# Substitutions in a nanobody designed against the prolyl-tRNA editing protein ProX

The target is ProX from unclassified Alphaproteobacteria: MNKEKDLIDLLINANIKFTKFDHPPLFTVDESKLLRKNTEGAHTKNLFLKNKKNHFFLLSCKDDTLIDLKKLKRNSIFGNISFAKENYMKEILDLTPGSVTPFGLLNDQENIVDFYLDYKLLKFDIVNFHPLINTSTIGLKISDFLSFMKIQKKVVKFFNFDNYEISHGK

The starting nanobody, numbered sequentially along its chain, is: QVQLVESGGGLVQPRGSLRLSCAASGFTKRIVRMSWYRQAPGKEREMVSTILISLDLTNYSDSVKGRFTISRDNAKNTVYLHMNSLKPEDTAVYYCNARYGSGNPWGQGTQVTVSS

Here is the predicted structure of the unmutated complex.
């Protein structure tokens, strides 16, 4: 089955409006910057992490965020974390490097991945994510993204990348 | 067509033990993940345990950690749920679920009843 098509069908069935941009796989920083410059809304980077106890995390933040893994490790929720290797991405989220996206959580039927969204993304009207493949990008309202995740029974937690603490507000 | 068949359910005394089996057959592709779910009367179906096959990693719900163990027999495409220290609240129909290609087949379930 075409996993991008299945996601698109779910969005349509939930009456969620979105824009979709097809593009080649982006291999250079300059190519990525040009495409993002011509696309409305916040662009994101998405990190799939694990700790030594095999607890898994997906963190989504604004693409220009400088992430300090040492500060993440000091938060007891995460512990001693590192980037999850490609085989974990594939087996848990059915994703490959370059395609990490919160939409991969649809493949986490058992909810073993904790998802944290940068609270600053709430300031934007539109947010952009890969739709399970790295040859297109979907933009949708942040409120519709949150509603979609709720419909799919995925818990969205918030994180503050300025002070590296769990955010309790939306 | 892939089939999942659960067995090993039954009536057991509190603090007793049971072993459930889930045998997979009819597969033409690699099974990526196998999981146990349960549904008590009037409750939603809930995850109990999962095993990521190629990674040999296991995960458990908080309600069963330390009491239940998921394991597999590589030679037989069979997954087991070893249930120890059983409680009346463990009473449910137990279902096996797999990720197989793009599908998520379910078994028909096996009843576990812990007498109160």
């Amino acid at each position: 089955m075409n996993k991008e098509k299945d996601l698109i069908d779910l969005l349509i069935n939930a009456n969620i409006k979105f824009t979709k941009f097809d593009h080649p796989p982006l291999f250079t920083v300059d190519e990525s910057k040009l495409l993002r410059k011509n696309t409305e809304g916040a662009h994101t980077k998405n990190l799939f992490l694990k700790n030594k106890k095999n607890h898994f995390f997906l963190l989504s933040c604004k693409d220009d965020t400088l992430i300090d893994l040492k500060k993440l490790k000091r938060n007891s929720i995460f512990g001693n974390i590192s980037f999850a290797k490609e085989n974990y991405m594939k087996e848990i989220l059915d994703l490959t490097p370059g395609s990490v996206t919160p939409f991969g959580l649809l493949n986490d039927q058992e909810n073993i991945v904790d998802f944290y969204l940068d609270y600053k993304l709430l300031k934007f009207d539109i947010v952009n994510f890969h739709p399970l493949i790295n040859t297109s990008t979907i933009g949708l309202k942040i409120s519709d993204f949150l509603s979609f995740m709720k419909i799919q029974k995925k818990v969205v937690k918030f994180f503050n990348f300025d002070n590296y603490e769990i955010s309790h507000g939306k | 067509q892939v089939q999942l068949v659960e067995s090993g359910g039954g009536l057991v005394q509190p603090r007793g033990s049971l072993r459930l089996s889930c045998a997979a057959s009819g597969f033409t592709k690699r099974i990526v993940r196998m999981s146990w779910y349960r549904q008590a009367p009037g409750k939603e179906r809930e995850m109990v345990s999962t095993i990521l096959i190629s990674l040999d990693l296991t995960n458990y719900s908080d309600s069963v950690k330390g009491r239940f163990t998921i394991s597999r027999d590589n030679a037989k495409n069979t997954v087991y749920l070893h249930m120890n220290s059983l409680k009346p609240e463990d009473t449910a129909v137990y279902y096996c679920n797999a990720r197989y290609g793009s599908g998520n087949p379910w078994g028909q379930g096996t009843q576990v009843t812990v007498s109160s």

All structures and effects on binding described here come from computation, not experiment.

1. The first mutant changes S to Y at position 35, L to R at 52 and S to F at 102, and its complex is likely looser than that of the starting design, which remains the template (the best design so far). In the template, S35 hydrogen-bonds to target E110, L52 rests against target I92, and S102 meets target M1. The mutant cannot be placed reliably on ProX. Its larger side chains may crowd the interface, but their effects cannot be separated.

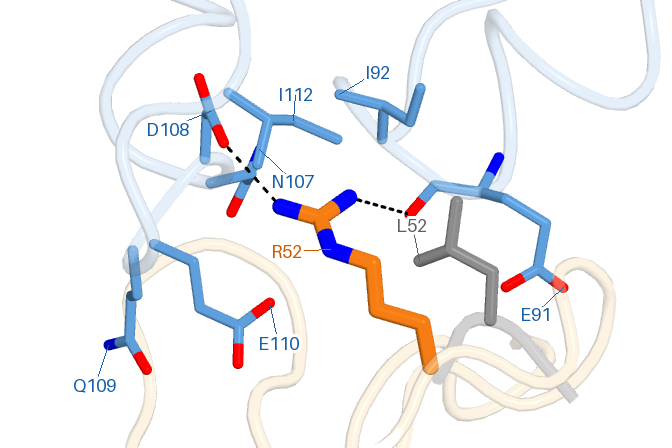
L to R at binder position 52 (old side chain gray, new orange), with target residues in blue, including E91, I92 and E110. In every panel, a dashed line is a polar contact in that particular model; some don't hold up in repeat predictions, and the text doesn't count them.

2. S to I at position 54 appears detrimental to predicted binding. Binder S54, in CDR2, hydrogen-bonds to E91 on a target helix. Isoleucine has no polar side-chain group to offer this carboxylate, which may explain why no dependable binding mode emerges.

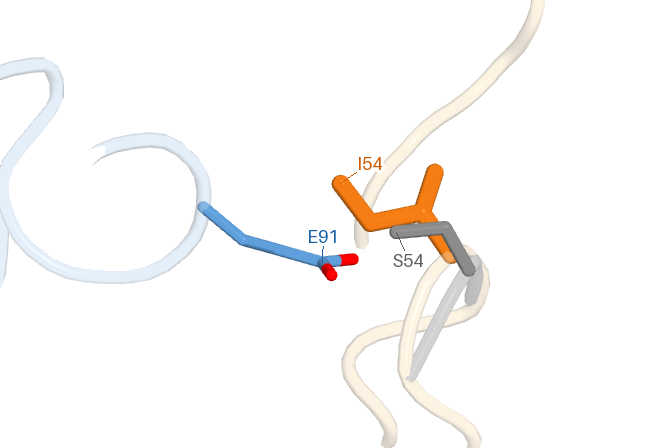
S to I at binder position 54, overlaid on the template's pose beside target E91.

3. For R to N at position 99, the computed result is a loss of binding relative to the template. Binder R99 reaches from CDR3 to hydrogen-bond with the backbone of target N107. The mutant's placement is uncertain, but asparagine is plausibly too short to span that gap.

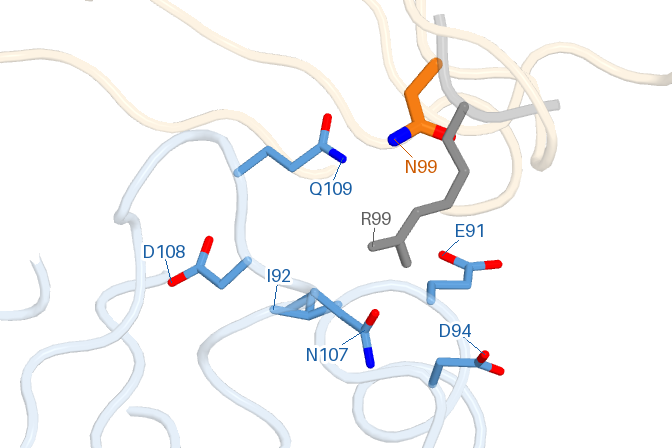
R to N at binder position 99, with target residues including D94 and N107.

4. With V to M at position 32, N to Y at 97 and N to K at 104, the complex is likely about as tight as with the template, which is retained. Binder Y97 keeps the hydrogen bond to target Q109 and also lies against it. However, binder K104 gives up the asparagine's bond to that glutamine, M32 only grazes target E91 where valine sat closely, and Y37 loses its packing against target E110. Gains and losses may cancel.

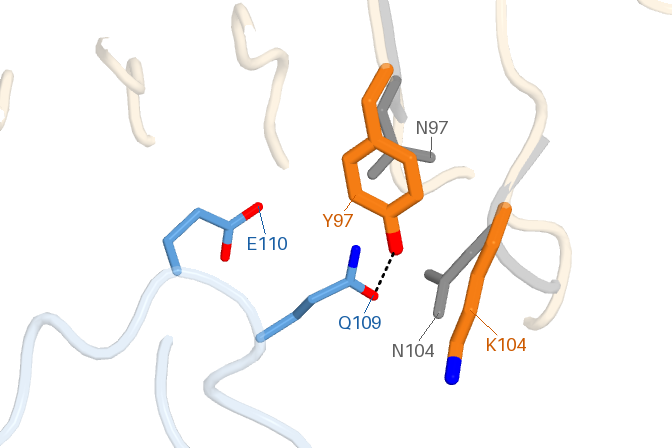
N to Y at binder position 97 and N to K at 104, with target Q109 and E110.

5. L to N at position 55 appears harmful to modelled binding. Binder L55 lies across the helical target residues N87, Y88 and E91. The mutant has no trustworthy docked structure, but a smaller, polar amide is probably a poor partner for the tyrosine ring and the nonpolar stem of the glutamate.

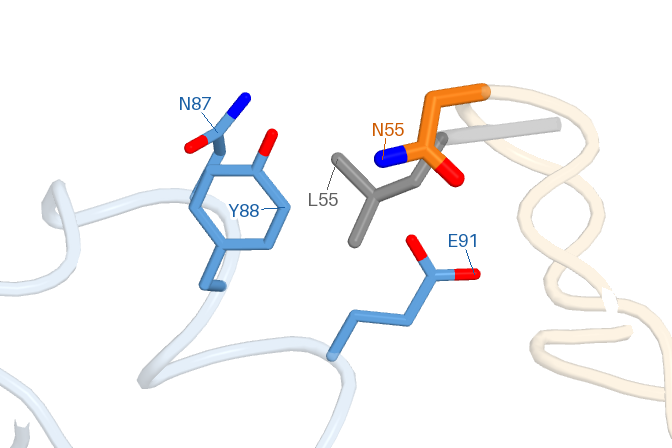
L to N at binder position 55, overlaid on the template's pose with target N87, Y88 and E91.

6. For D to P at position 56, the result is a predicted gain in binding, and this mutant becomes the template. Binder D56 has no stable partner, and P56 only brushes target N54 and Y88. Nearby, binder T50 gains contact with target I112, while L52 leaves target I92 and S54 loses its bond to target E91. These contacts do not readily explain the gain. Proline may stiffen CDR2, or removing a negative charge may help against an acidic site.

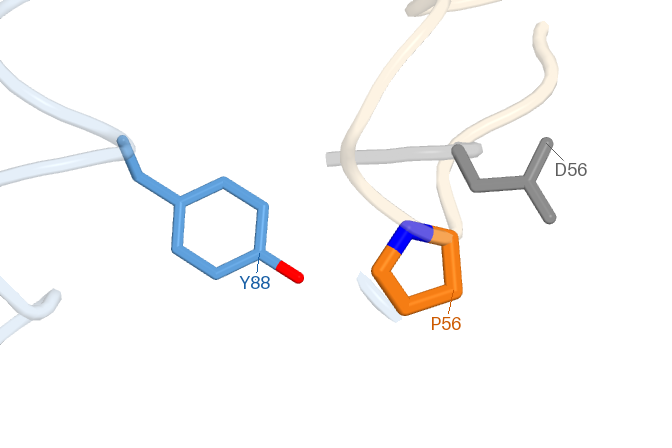
D to P at binder position 56, with target Y88.

7. The complex bearing V to I at position 32 is predicted to be far looser than with the template. Binder V32, in CDR1, sits against target E91, whereas the mutant finds no convincing orientation. Space may be limited here, although the contacts do not explain so large a penalty for one added methylene group.

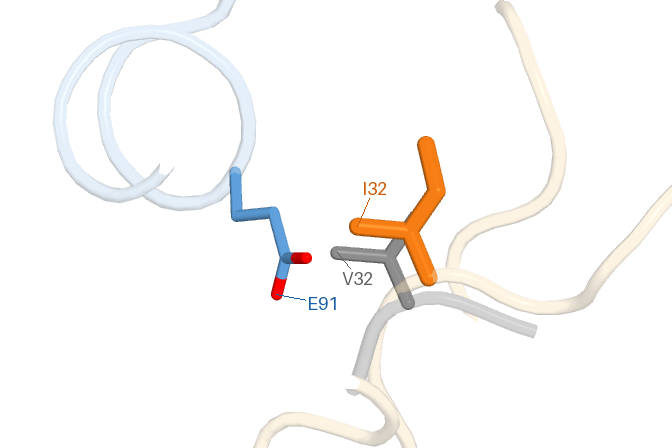
V to I at binder position 32, with target E91.

8. Together, V to Y at position 32, R to A at 33 and T to W at 50 appear severely detrimental to predicted binding. In the template, V32 touches target E91, R33 forms a salt bridge with target E110, and T50 lies against target E110 and I112. Alanine cannot supply that charge pair, and the aromatic rings may not fit. The mutant's geometry is unresolved, and no one substitution can be blamed.

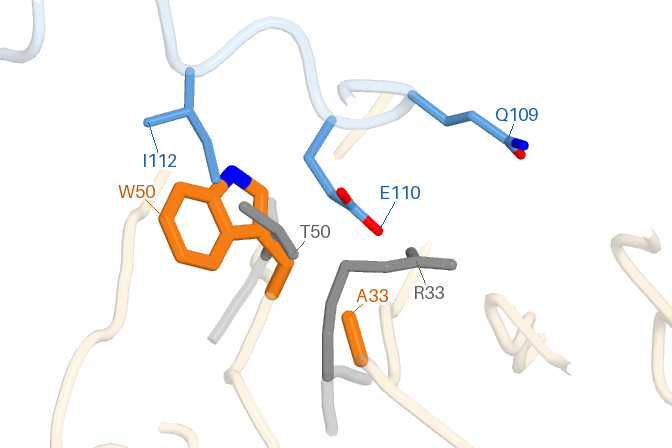
R to A at binder position 33 and T to W at 50, with target Q109, E110 and I112.

9. For S to L at position 102, the computed result is a large loss of binding. Binder S102 nestles against target M1, while the mutant has no well-defined position on the target. This part of CDR3 may need a small or polar residue, an inference consistent with the first mutant, which includes phenylalanine here.

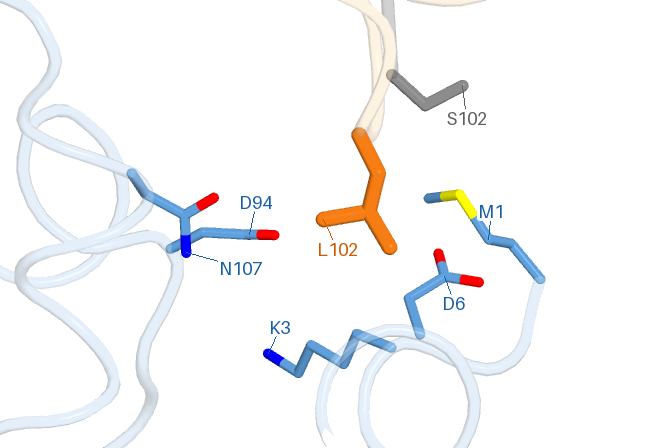
S to L at binder position 102, with target residues including M1, K3 and D6.

10. With N to E at position 97, the complex is expected to be looser than with the template. Binder N97 hydrogen-bonds to target Q109, and the mutant's contacts cannot be assigned reliably. Since tyrosine is tolerated here in mutant 4, repulsion from nearby target E110 seems a likelier cause than size.

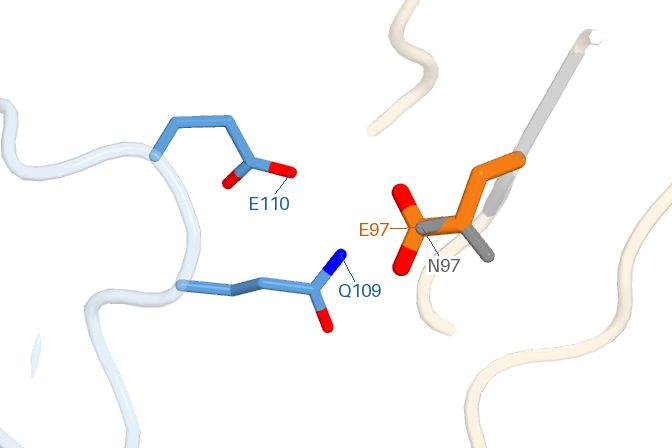
N to E at binder position 97, overlaid on the template's pose with target Q109 and E110.

11. N to R at position 104 appears beneficial to predicted binding, and R104 joins P56 in the template. Where binder N104 only skims target Q109, arginine lies along it, hydrogen-bonds to it and forms a salt bridge with target E110. Its reach and positive charge probably suit this loop. Elsewhere, binder Y37 and N97 lose their bonds to target Q109, and binder R33 trades packing against target E110 for a bond to the backbone of target E91.

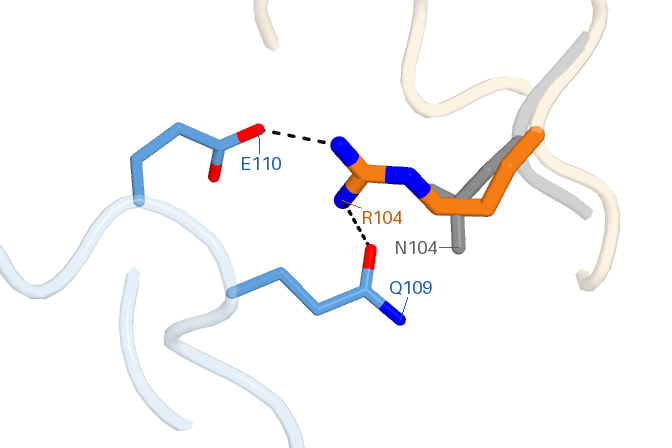
N to R at binder position 104, with target Q109 and E110.

12. For T to N at position 50, L to H at 52 and N to I at 59, modelled binding falls far below that of the template. There, binder T50 contacts target E110 and I112, L52 now leans on target Y88, and N59 meets target I112. No credible complex emerges for the mutant. Greater polarity at 50 and 52 may spoil nonpolar packing, though the substitution at 59 could also contribute.

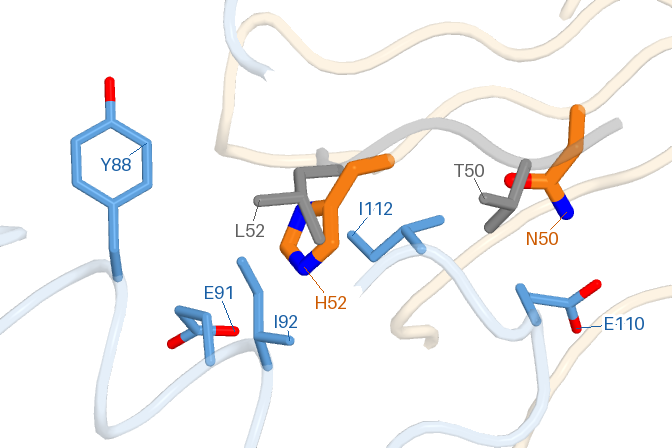
L to H at binder position 52 and T to N at 50, with target residues including Y88, E110 and I112.

13. The complex bearing L to I at position 55 is predicted to be much looser than with the template. Binder L55 covers target N87, Y88 and E91, and the mutant cannot be positioned with confidence. Isoleucine is similarly hydrophobic but branches nearer the backbone, a shape that may fit poorly among this template's CDR2 residues.

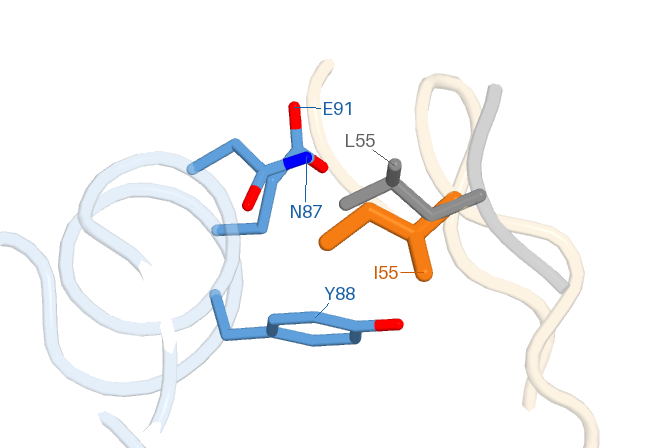
L to I at binder position 55, with target N87, Y88 and E91.

14. Combining V to F at position 32, S to T at 35 and R to E at 99 appears highly damaging to computed binding. In the template, V32 meets target E91, S35 hydrogen-bonds to target E110, and R99 pairs with target D94 while bonding to the backbone of target N107. Charge reversal at 99 could turn attraction into repulsion, but the mutant's arrangement is uncertain and the added bulk at 32 and 35 may also matter.

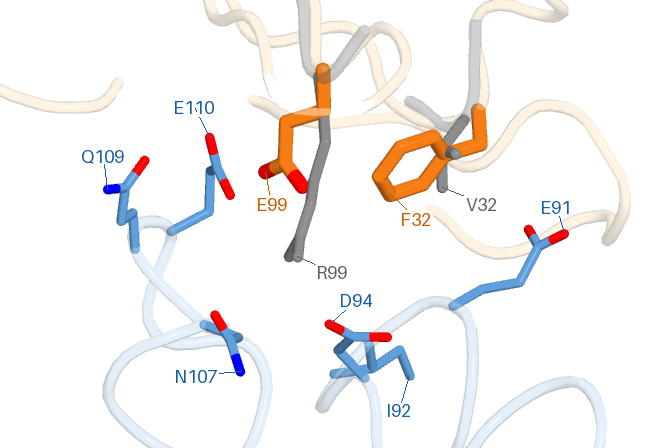
R to E at binder position 99 and V to F at 32, overlaid on the template's pose with target residues including E91, D94 and N107.

15. For L to F at position 52, S to R at 54 and L to I at 55, the result is a large predicted gain in binding, and all three enter the template. Binder F52 spreads over target E91, I92 and I112, whereas leucine meets target Y88. Binder R54 replaces an unengaged serine and forms a salt bridge with target E91, as binder R30 loses its own. Binder I55 keeps the leucine's partners and adds target I92, and binder Y37 regains its bond to target Q109. Broader hydrophobic coverage beside a charge pair plausibly explains the gain. Because I55 alone is strongly unfavorable in mutant 13, its effect seems to depend on its neighbors.

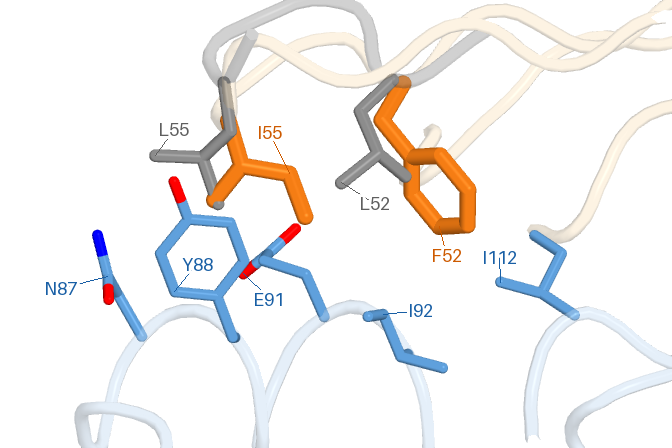
L to I at binder position 55 and L to F at 52, with target N87, Y88, E91, I92 and I112.

16. With R to K at position 99, the modelled complex is looser than with the template. Binder R99 now hydrogen-bonds to the backbone of target E91 and I92, while lysine makes only glancing contact with target N107. Binder R33 gains backbone bonds, but Y37 loses its bond to target E110 and I55 leaves target I92. Charge alone seems insufficient, perhaps because arginine's broad guanidinium group bridges backbone carbonyls more readily.

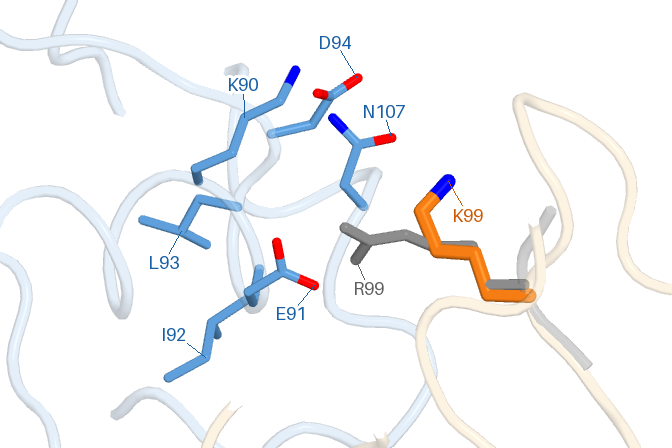
R to K at binder position 99, with target residues including E91, I92 and N107.

17. Together, I to V at position 55, R to K at 99 and R to G at 104 appear very detrimental to predicted binding. The shorter binder V55 no longer reaches target I92, and K99 bonds to the target backbone at N107 instead of E91 and I92. Binder G104 forfeits the bond that R104 makes to target N107 in this template, and Y37 disengages from target E110. The loss exceeds that from K99 alone, suggesting a further cost from trimming 55, 104 or both.

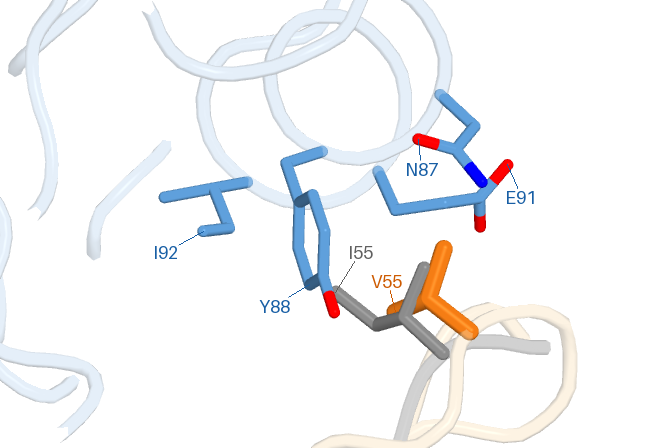
I to V at binder position 55, with target N87, Y88, E91 and I92.

18. For V to H at position 32, the computed result is a large loss of binding relative to the template. Histidine replaces valine's packing against target E91 with a hydrogen bond, and binder R33 gains bonds to the target backbone. However, binder R33 and Y37 both lose their packing against target E110, and Y37 also loses its hydrogen bond there. The new polar contacts apparently fail to compensate for disturbing that glutamate.

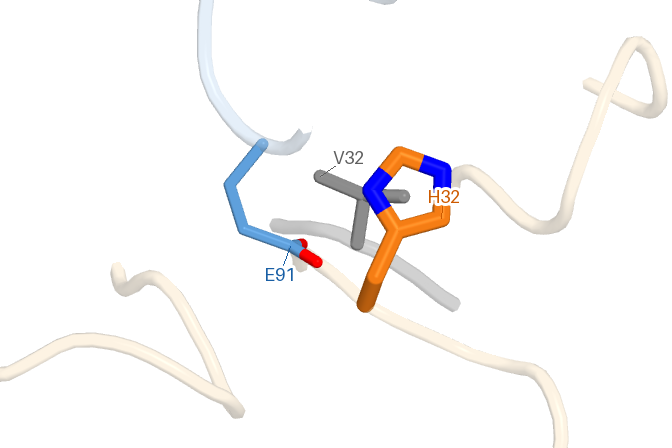
V to H at binder position 32, with target E91.

The best design overall is mutant 15, which carries F52, R54, I55, P56 and R104 and is predicted to bind far better than the starting nanobody, with a confidently modelled interface: QVQLVESGGGLVQPRGSLRLSCAASGFTKRIVRMSWYRQAPGKEREMVSTIFIRIPLTNYSDSVKGRFTISRDNAKNTVYLHMNSLKPEDTAVYYCNARYGSGRPWGQGTQVTVSS

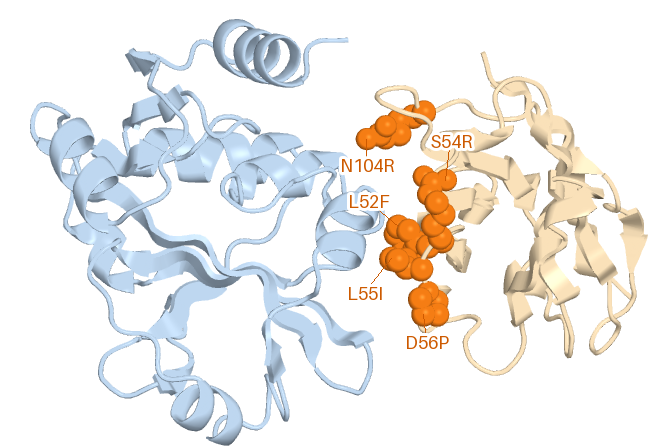
The final complex, with the target pale blue, the binder pale orange and side chains that differ from the start as orange spheres.

Against ProX, the predictions favor a CDR2 that covers target Y88, E91, I92 and I112 with hydrophobic side chains at binder positions 52, 55 and 57, alongside proline at 56 and an arginine at 54 paired with target E91. Binder F52, R54 and I55 are supported only as a set. The target's Q109 and E110 loop is best met by positive charge and hydrogen-bonding groups, supplied by binder R33, S35, Y37 and N97. Arginine is also favored at binder position 104, near target N107 and that loop, and at 99, where it reaches the target backbone and lysine is an inadequate replacement.

The predictions also favor keeping binder V32 and S102 small. They argue against acidic residues at 97 and probably 99, asparagine at 55, isoleucine at 54, and substitutions that add a local hydrogen bond while loosening the contacts around target E110.